The binder covered a patch on the bacterial enamine deaminase RidA where a helix lies beside two loop segments. The helix presented an exposed phenylalanine, an alanine and a glycine, a shallow nonpolar surface bordered by charged residues, and each loop contributed an arginine. All structures and effects on binding described here were inferred by computation, and none was measured.

The target sequence was: MFAQAGGPAFEKKNYNYNEWAKGRFSEVVTVVNPGKWIFLGGIGPEQEGDGKILYKGDFHGQCMYAWQKIKKLLGMHGATLNDIVKTTIYMTDIRHFAEWGKCRSQAIQGAEVPASTLLNVTQLAWPDMMIEIDVMAVTAK

The starting design, a 70-residue minibinder, was: SEEQERRLRAAFRGKLDEFIEGLFAMDPALREKYPGKKAEDLSDEEKYAILRNQPGSWLELYIRAHERDQ

The predicted pose of the binder on its target:
Amino acid sequence: MFAQAGGPAFEKKNYNYNEWAKGRFSEVVTVVNPGKWIFLGGIGPEQEGDGKILYKGDFHGQCMYAWQKIKKLLGMHGATLNDIVKTTIYMTDIRHFAEWGKCRSQAIQGAEVPASTLLNVTQLAWPDMMIEIDVMAVTAK
Amino acid sequence: SEEQERRLRAAFRGKLDEFIEGLFAMDPALREKYPGKKAEDLSDEEKYAILRNQPGSWLELYIRAHERDQ
Repeated sequence: MFAQAGGPAFEKKNYNYNEWAKGRFSEVVTVVNPGKWIFLGGIGPEQEGDGKILYKGDFHGQCMYAWQKIKKLLGMHGATLNDIVKTTIYMTDIRHFAEWGKCRSQAIQGAEVPASTLLNVTQLAWPDMMIEIDVMAVTAK
Repeated sequence: SEEQERRLRAAFRGKLDEFIEGLFAMDPALREKYPGKKAEDLSDEEKYAILRNQPGSWLELYIRAHERDQ
């Protein structure tokens, strides 16, 4: 039995139903016929190799470095930022909210904004960590 | 209210343009409303109007975070 090109194809779609949410996050992401699921551990500004927190006191630096690591890890497993379906963002000071917006916009450079939750927490696992990002991604294969 | 306005302006002193630029980066509808504009091109009153029209309660959370640090 041979499947046609239009058979059970992989499909990822992002949806927003409320104008206020557009650009901020996707309200829903659906995936049909997922092939590979990729779950990243929480990613923050931990220096590769020794886990030392880089960019202390520098939210933008921490945010951009975390995204750089996310992109690298996804690439090592055959994925790009466009394959992200869900993020959860933890920050220790909500006053960096707009800086988060700028950082993510720069990092994803036109990729669709995934389904996302943003939380302010009292503390992350490192004293100097200002942001940590959970990522779920899916690829066709 | 007058009190809310004082709190808002105090919390964003020195931070207003940076914050508006972040909103422009993440809010397509807002970006389209001010095509080609930078935060520095807007009056302070326009900037505060943008902040007041933001959805949710994070503006109040921002203000409270500022006040906690005072």

The binder's second helix laid Phe19, Ala25 and Met26 along the target helix. Binder residues Asp27, Gln54 and Pro55 gathered around target Arg24, while farther along the fourth helix Trp58 met target Phe97, and Tyr62, Ala65 and Asp69 met target Arg95. A script chose the mutations, and each variant was built from, and compared with, the best design so far.

The first variant, M26V+D69E, changed a methionine lying against target Arg24, Phe97 and Gly101, and an aspartate that formed a salt bridge with target Arg95. It scored below the starting design and could not be placed on the target with confidence. Glutamate preserves the charge, so the short reach of valine was the likelier cause, although the mutations were not tested separately.

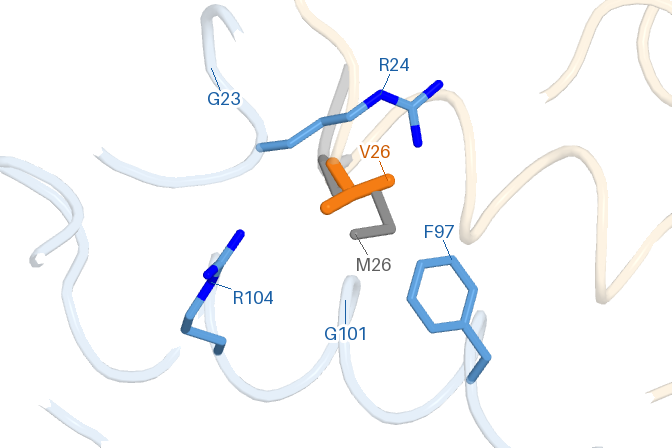
M26V is shown near target Arg24, Phe97 and Gly101, with the old side chain gray, the new one orange and target residues blue. Dashes in these pictures mark polar contacts in a single prediction; the discussion ignores those that don't recur across predictions.

F19Y+L23F enlarged two residues of the second helix: Phe19, which rested on target Ala98, and Leu23, which only grazed target Phe97 and Ala98. The result was a predicted loss, with no reliable binding arrangement. Either the added hydroxyl or the new ring may have been hard to accommodate between the two helices.

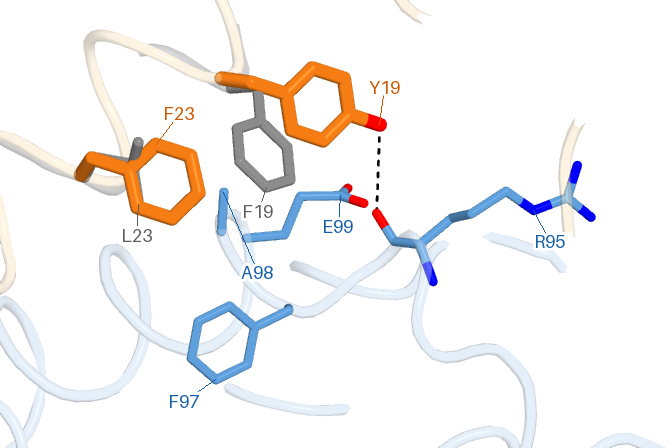
F19Y+L23F is shown beside target Arg95, Phe97, Ala98 and Glu99.

In F19E+A65Y, the phenylalanine over target Ala98 became glutamate, and the alanine against target Arg95 became tyrosine. This variant scored far below the starting design, and its position on the target was uncertain. A carboxylate is a poor partner for an alanine methyl group and may have been repelled by target Glu99, though the bulky tyrosine could also have contributed.

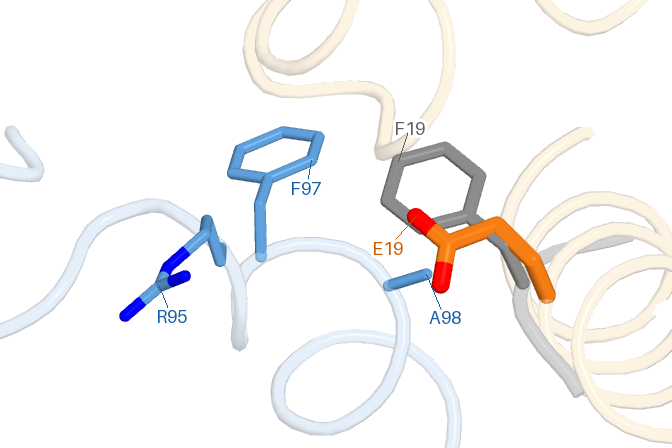
F19E is shown with target Arg95, Phe97 and Ala98.

F19I+A29S replaced the same phenylalanine over target Ala98, along with a third-helix alanine that had no consistent target contact. The pair brought a predicted gain and was carried forward. Ile19 kept the contact with Ala98, and Ser29 brushed target Glu19. A compact aliphatic side chain plausibly suited this spot better than a ring, but the serine's share was unknown.

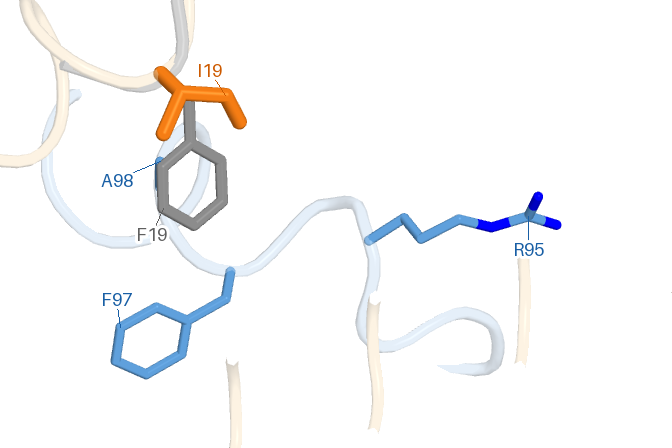
F19I is shown facing target Arg95, Phe97 and Ala98.

M26F+P55Y put aromatic rings in place of Met26, which contacted target Arg24, Phe97 and Gly101, and Pro55, which contacted target Trp20 and Arg24. It scored far above the best design so far, and both mutations were kept. Phe26 retained the methionine's partners and reached target Arg104, while Tyr55 lay against Arg24 and Phe97. Binder Leu23 settled onto target Phe97 and Ala98, and binder Asp27 fitted more closely against Arg24. In exchange, binder Ala25 and Gln54 lost hydrogen bonds to target Ser105 and Arg24, and binder Glu18 eased away from target Glu99. Flat rings can cover the space above a glycine and lie against arginine and phenylalanine side chains, which probably explained the pair's advantage.

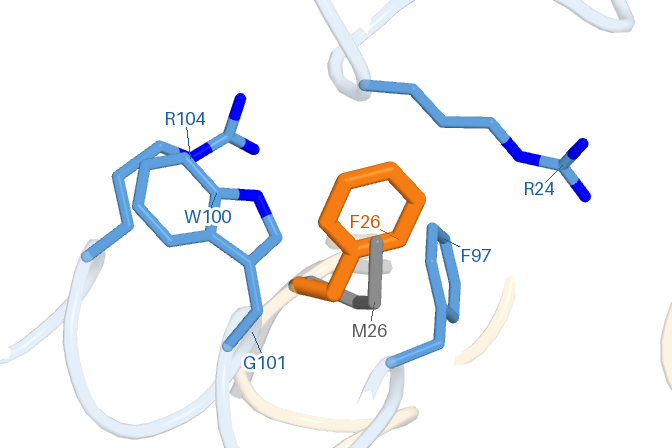
M26F is shown among target Arg24, Phe97, Trp100, Gly101 and Arg104.

I19E+G22A altered the isoleucine on target Ala98 and a second-helix glycine in faint contact with target Ala98, Gly101 and Lys102. A large predicted loss followed, and no dependable complex emerged. Glutamate again put charge on a nonpolar contact, and even a methyl group at position 22 may have hindered the close approach of the helices.

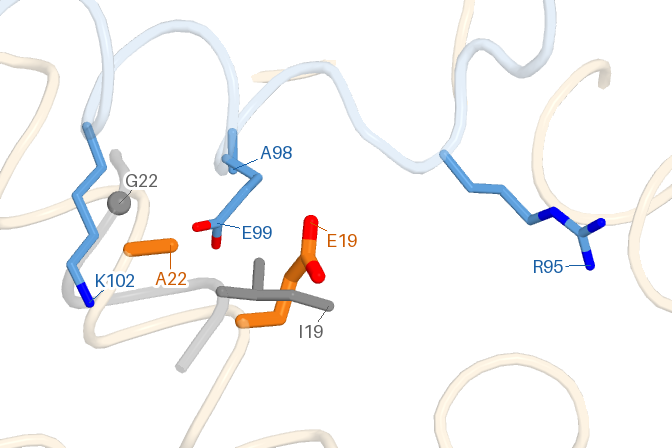
I19E+G22A is shown near target Arg95, Ala98, Glu99 and Lys102.

G22N+Y62R changed that lightly touching glycine together with Tyr62, which leaned on target Arg95. The variant scored far below the best design so far and had no well-defined placement. Asparagine may have crowded the target helix, while the new arginine would have faced a residue of its own charge.

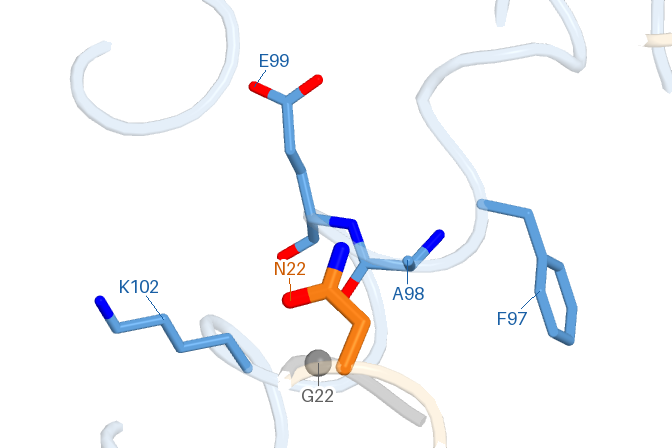
G22N, overlaid on the earlier design's pose, is shown with target Phe97, Ala98, Glu99 and Lys102.

A25S+D27H affected Ala25, then just within reach of target Gly101, Lys102 and Ser105, and the loop residue Asp27, which paired with target Arg24. The predicted loss was large, and the binding geometry was unresolved. Histidine is mostly neutral and would not replace the salt bridge, which seemed a likelier explanation than the small change to serine.

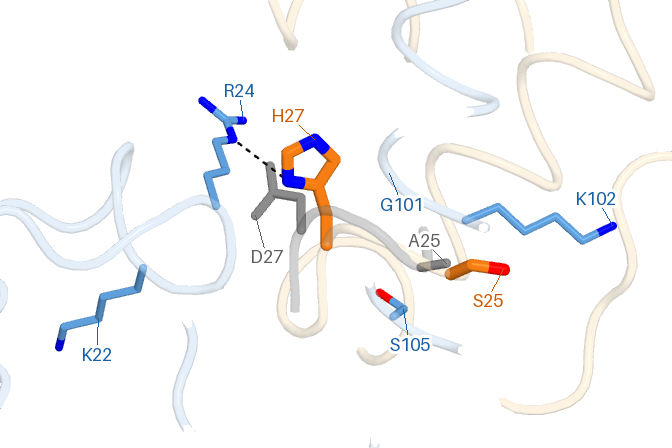
A25S+D27H is shown beside target Arg24, Gly101, Lys102 and Ser105.

F26W+D27Y enlarged both the ring that touched target Arg24, Phe97, Gly101 and Arg104 and the aspartate that bridged to Arg24. It scored far below the best design so far, without a credible bound arrangement. Removing the negative charge could have accounted for this, so the variant did not establish whether tryptophan alone would fit.

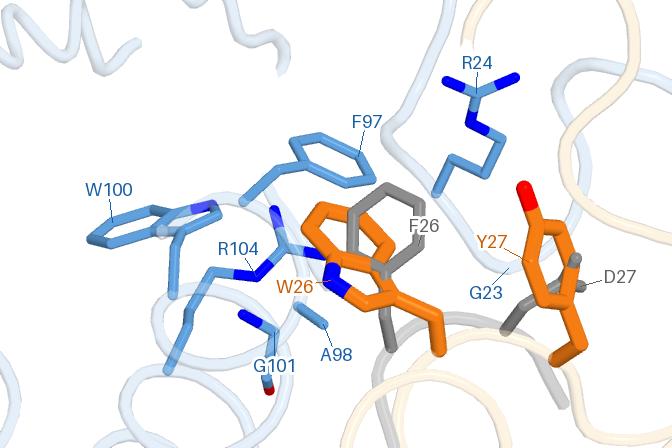
F26W+D27Y is shown among target Arg24, Phe97, Trp100, Gly101 and Arg104.

E18D+F26V shortened Glu18, which sat near the like-charged target Glu99, and Phe26, which spanned the surface between target Arg24 and Arg104. The outcome was a large predicted loss. Asp18 formed a salt bridge with target Lys102, but Val26 reached only Phe97 and Gly101, and binder Tyr55 and Leu61 lost their contacts with target Phe97 and Ile94. The new ion pair apparently could not make up for the missing ring.

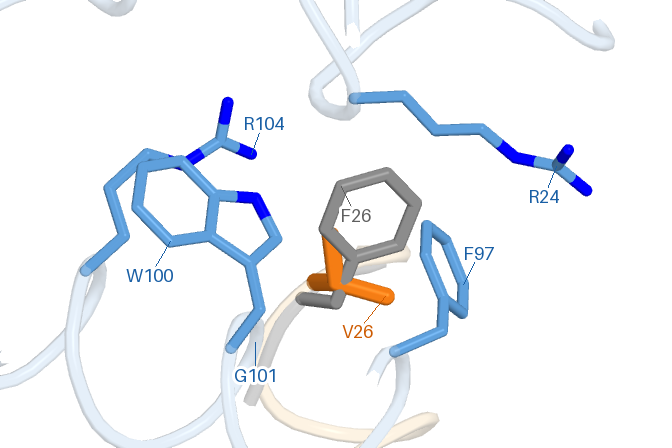
F26V is shown with target Arg24, Phe97, Trp100, Gly101 and Arg104.

In F26R+H66Q, the same phenylalanine over target Gly101 became arginine, and a fourth-helix histidine that skimmed target Arg95 became glutamine. This scored far below the best design so far, and the binder could not be reliably positioned. A positive charge between target Arg24 and Arg104 was probably repelled.

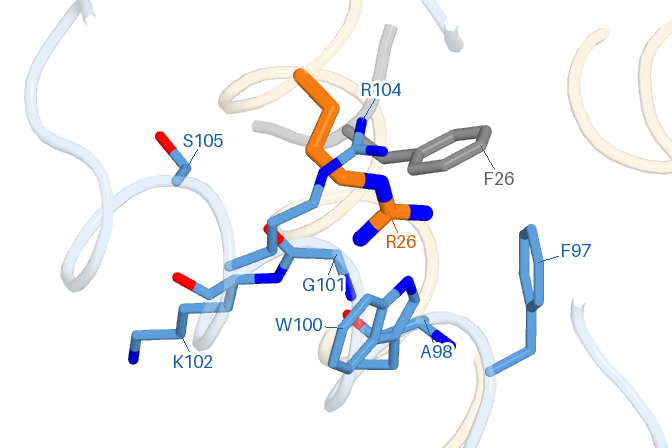
F26R, overlaid on the earlier design's pose, is shown near target Phe97, Trp100, Gly101 and Arg104.

L61M+A65L changed two fourth-helix residues, which lay against target Ile94 and Arg95 respectively. It gave a predicted loss. Both contacts survived, and Leu65 added a backbone hydrogen bond with Arg95, but binder Tyr55 no longer rested on target Arg24. The local contacts did not explain the result, although extra bulk may have shifted the helix.

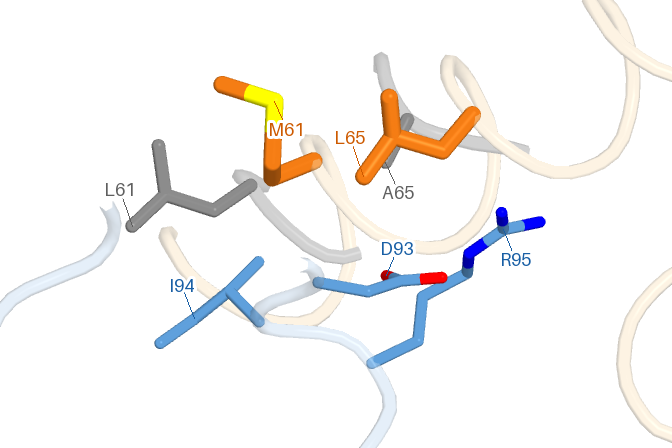
L61M+A65L is shown beside target Asp93, Ile94 and Arg95.

L23V+D27W replaced the leucine covering target Phe97 and Ala98 and the aspartate paired with target Arg24. A large predicted loss resulted, with no trustworthy model of the complex. Tryptophan, like histidine and tyrosine, removed the negative charge at position 27, and valine, shorter than leucine and less suited to helices, may have compounded the damage.

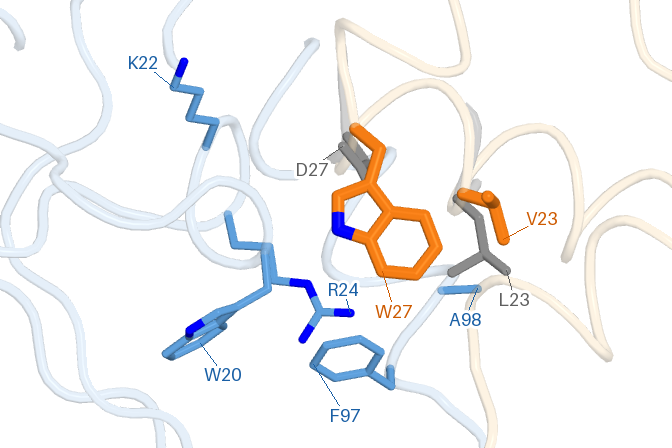
L23V+D27W is shown with target Trp20, Lys22, Arg24, Phe97 and Ala98.

P28K+L61S exchanged a third-helix proline that touched target Gly23 and the leucine that touched target Ile94. The variant scored above the best design so far and took its place. Lys28 stayed against Gly23 and formed a hydrogen bond with it, backbone to backbone, while Ser61 kept only a light contact with Ile94. Binder Phe26 now also reached target Trp100, and binder Gln54 gained a backbone hydrogen bond with target Arg24. Proline lacks an amide hydrogen, so the benefit may have come from the main chain rather than lysine's charge; a smaller residue at position 61 may also have let the binder settle.

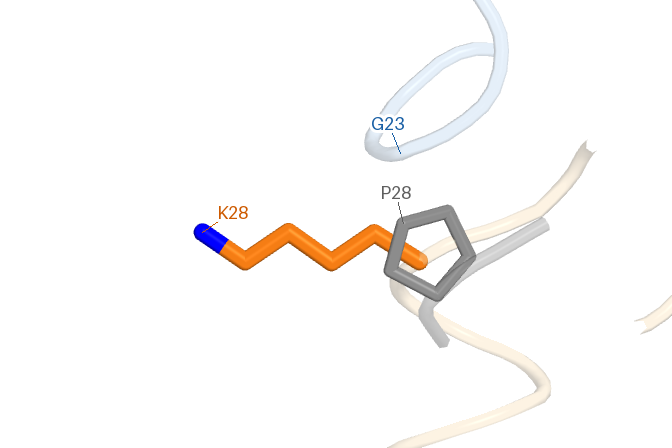
P28K is shown next to target Gly23.

A25W+W58F changed Ala25, now against target Lys102, and Trp58, which contacted target Arg95 and Phe97 and donated a hydrogen bond to the backbone of Ile94. This produced a predicted loss. Trp25 spread over target Lys102, Ser105 and Gln106, with a backbone hydrogen bond to Ser105, but Phe58 kept only Phe97. Binder Leu23 and Phe26 lost contact with target Ala98 and Trp100, and Tyr55 lost a hydrogen bond to target Arg24. Added contact at the rim apparently did not repay the weakened centre and the missing indole donor.

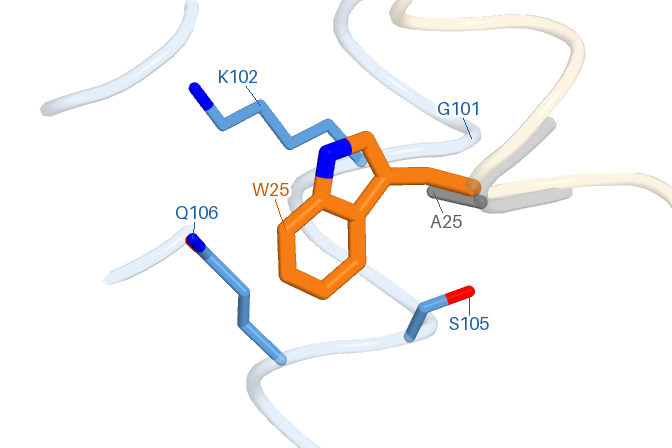
A25W is shown beside target Gly101, Lys102, Ser105 and Gln106.

F26E+D69S replaced the ring that lay against target Arg24, Phe97, Trp100, Gly101 and Arg104, and the aspartate paired with target Arg95. The variant scored far below the best design so far. Glu26 formed a salt bridge with Arg104 and still touched Gly101, but gave up the other three partners. Ser69 held Arg95 by a hydrogen bond in place of the ion pair, and binder Trp58 shifted from target Arg95 to Ile94. Even a complementary charge seemed a poor substitute for broad nonpolar coverage, though the lost salt bridge at position 69 may also have mattered.

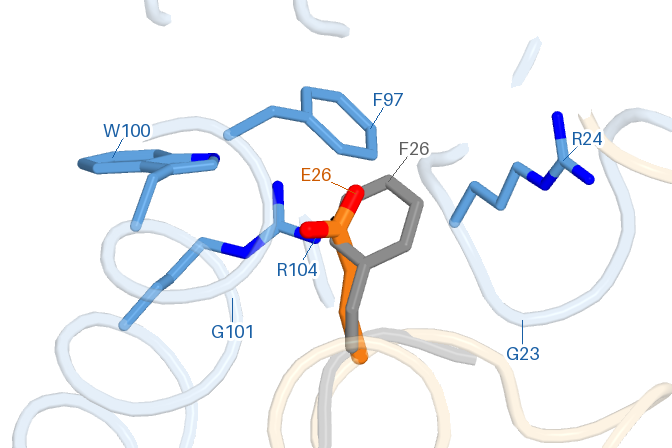
F26E is shown among target Arg24, Phe97, Trp100, Gly101 and Arg104.

I19Y+A25W placed large aromatic residues where isoleucine had met target Ala98 and alanine had met target Lys102. It brought a large predicted loss, and its placement was uncertain. Two bulky additions to one helix may have prevented it from lying close to the target.

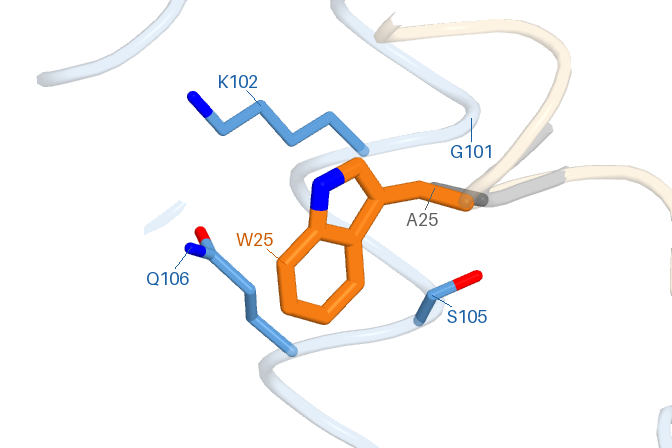
A25W is shown facing target Gly101, Lys102, Ser105 and Gln106.

I19Y+Q54D changed the same isoleucine on target Ala98, together with the glutamine that had a backbone hydrogen bond with target Arg24. It scored below the best design so far. Both new residues preserved those interactions, and binder Trp58 and Ser61 closed in on target Arg24 and Ile94 respectively. However, binder Leu23 left target Ala98, and binder Tyr55 lost both its hydrogen bond to Arg24 and its contact with target Phe97. The ring at position 19 may have tilted the binder, although the aspartate's effect could not be separated.

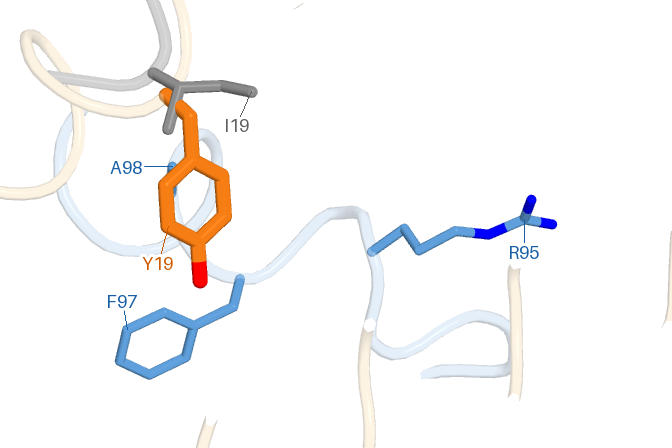
I19Y is shown beside target Arg95, Phe97 and Ala98.

In F26K+K28R, the phenylalanine between target Arg24 and Arg104 became lysine, and the lysine bonded through its backbone to target Gly23 became arginine. The predicted loss was large, and no convincing complex was obtained. The second mutation preserved both charge and backbone donor, so the likelier cause was the exchange of a ring for a positive charge between two arginines.

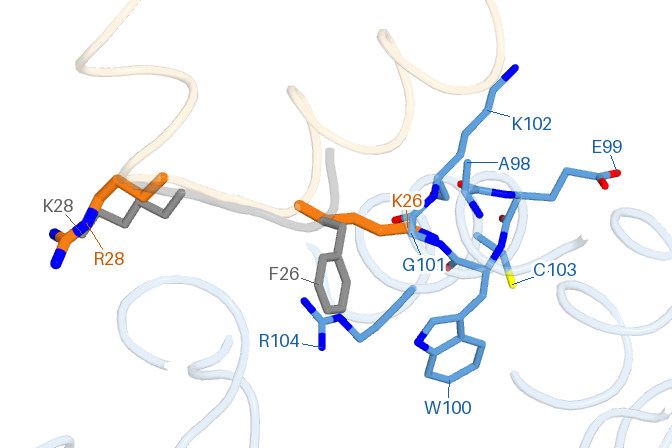
F26K+K28R, overlaid on the earlier design's pose, is shown near target Trp100, Gly101, Lys102 and Arg104.

The best design overall carried F19I+M26F+P28K+A29S+P55Y+L61S. It scored far above the starting design, and its interface was predicted with confidence.

Its sequence was: SEEQERRLRAAFRGKLDEIIEGLFAFDKSLREKYPGKKAEDLSDEEKYAILRNQYGSWLESYIRAHERDQ

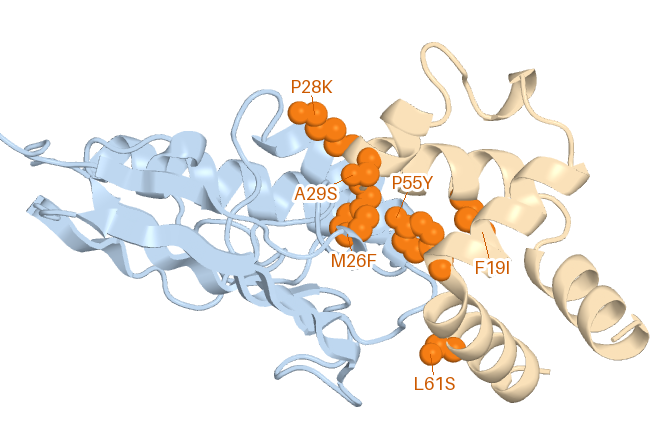
The whole final complex is shown with the target pale blue, the binder pale orange and the side chains that differ from the start as orange spheres.

Taken together, the predictions favored a binder that covered the surface around target Phe97 and Gly101 with aromatic rings. Binder Phe26 lay at the centre, Tyr55 linked target Arg24 to Phe97, and Trp58 covered target Arg95 and Phe97 while bonding to the backbone of Ile94. Aliphatic residues, Ile19 and Leu23, suited target Ala98, and small ones were preferred at binder positions 22, 25 and 65. Around this core, binder Asp27 and Asp69 paired with target Arg24 and Arg95, Tyr62 leaned on Arg95, and a free backbone amide at position 28 and Ser29 bonded to the target loop at Gly23 and Lys22. The predictions disfavored short or charged residues at binder position 26, glutamate or tyrosine at 19, aromatic replacements for Asp27, and new contacts at the rim that came at the expense of the centre. Because every variant carried two mutations, these preferences were best supported at positions 19, 26 and 27, where several variants agreed.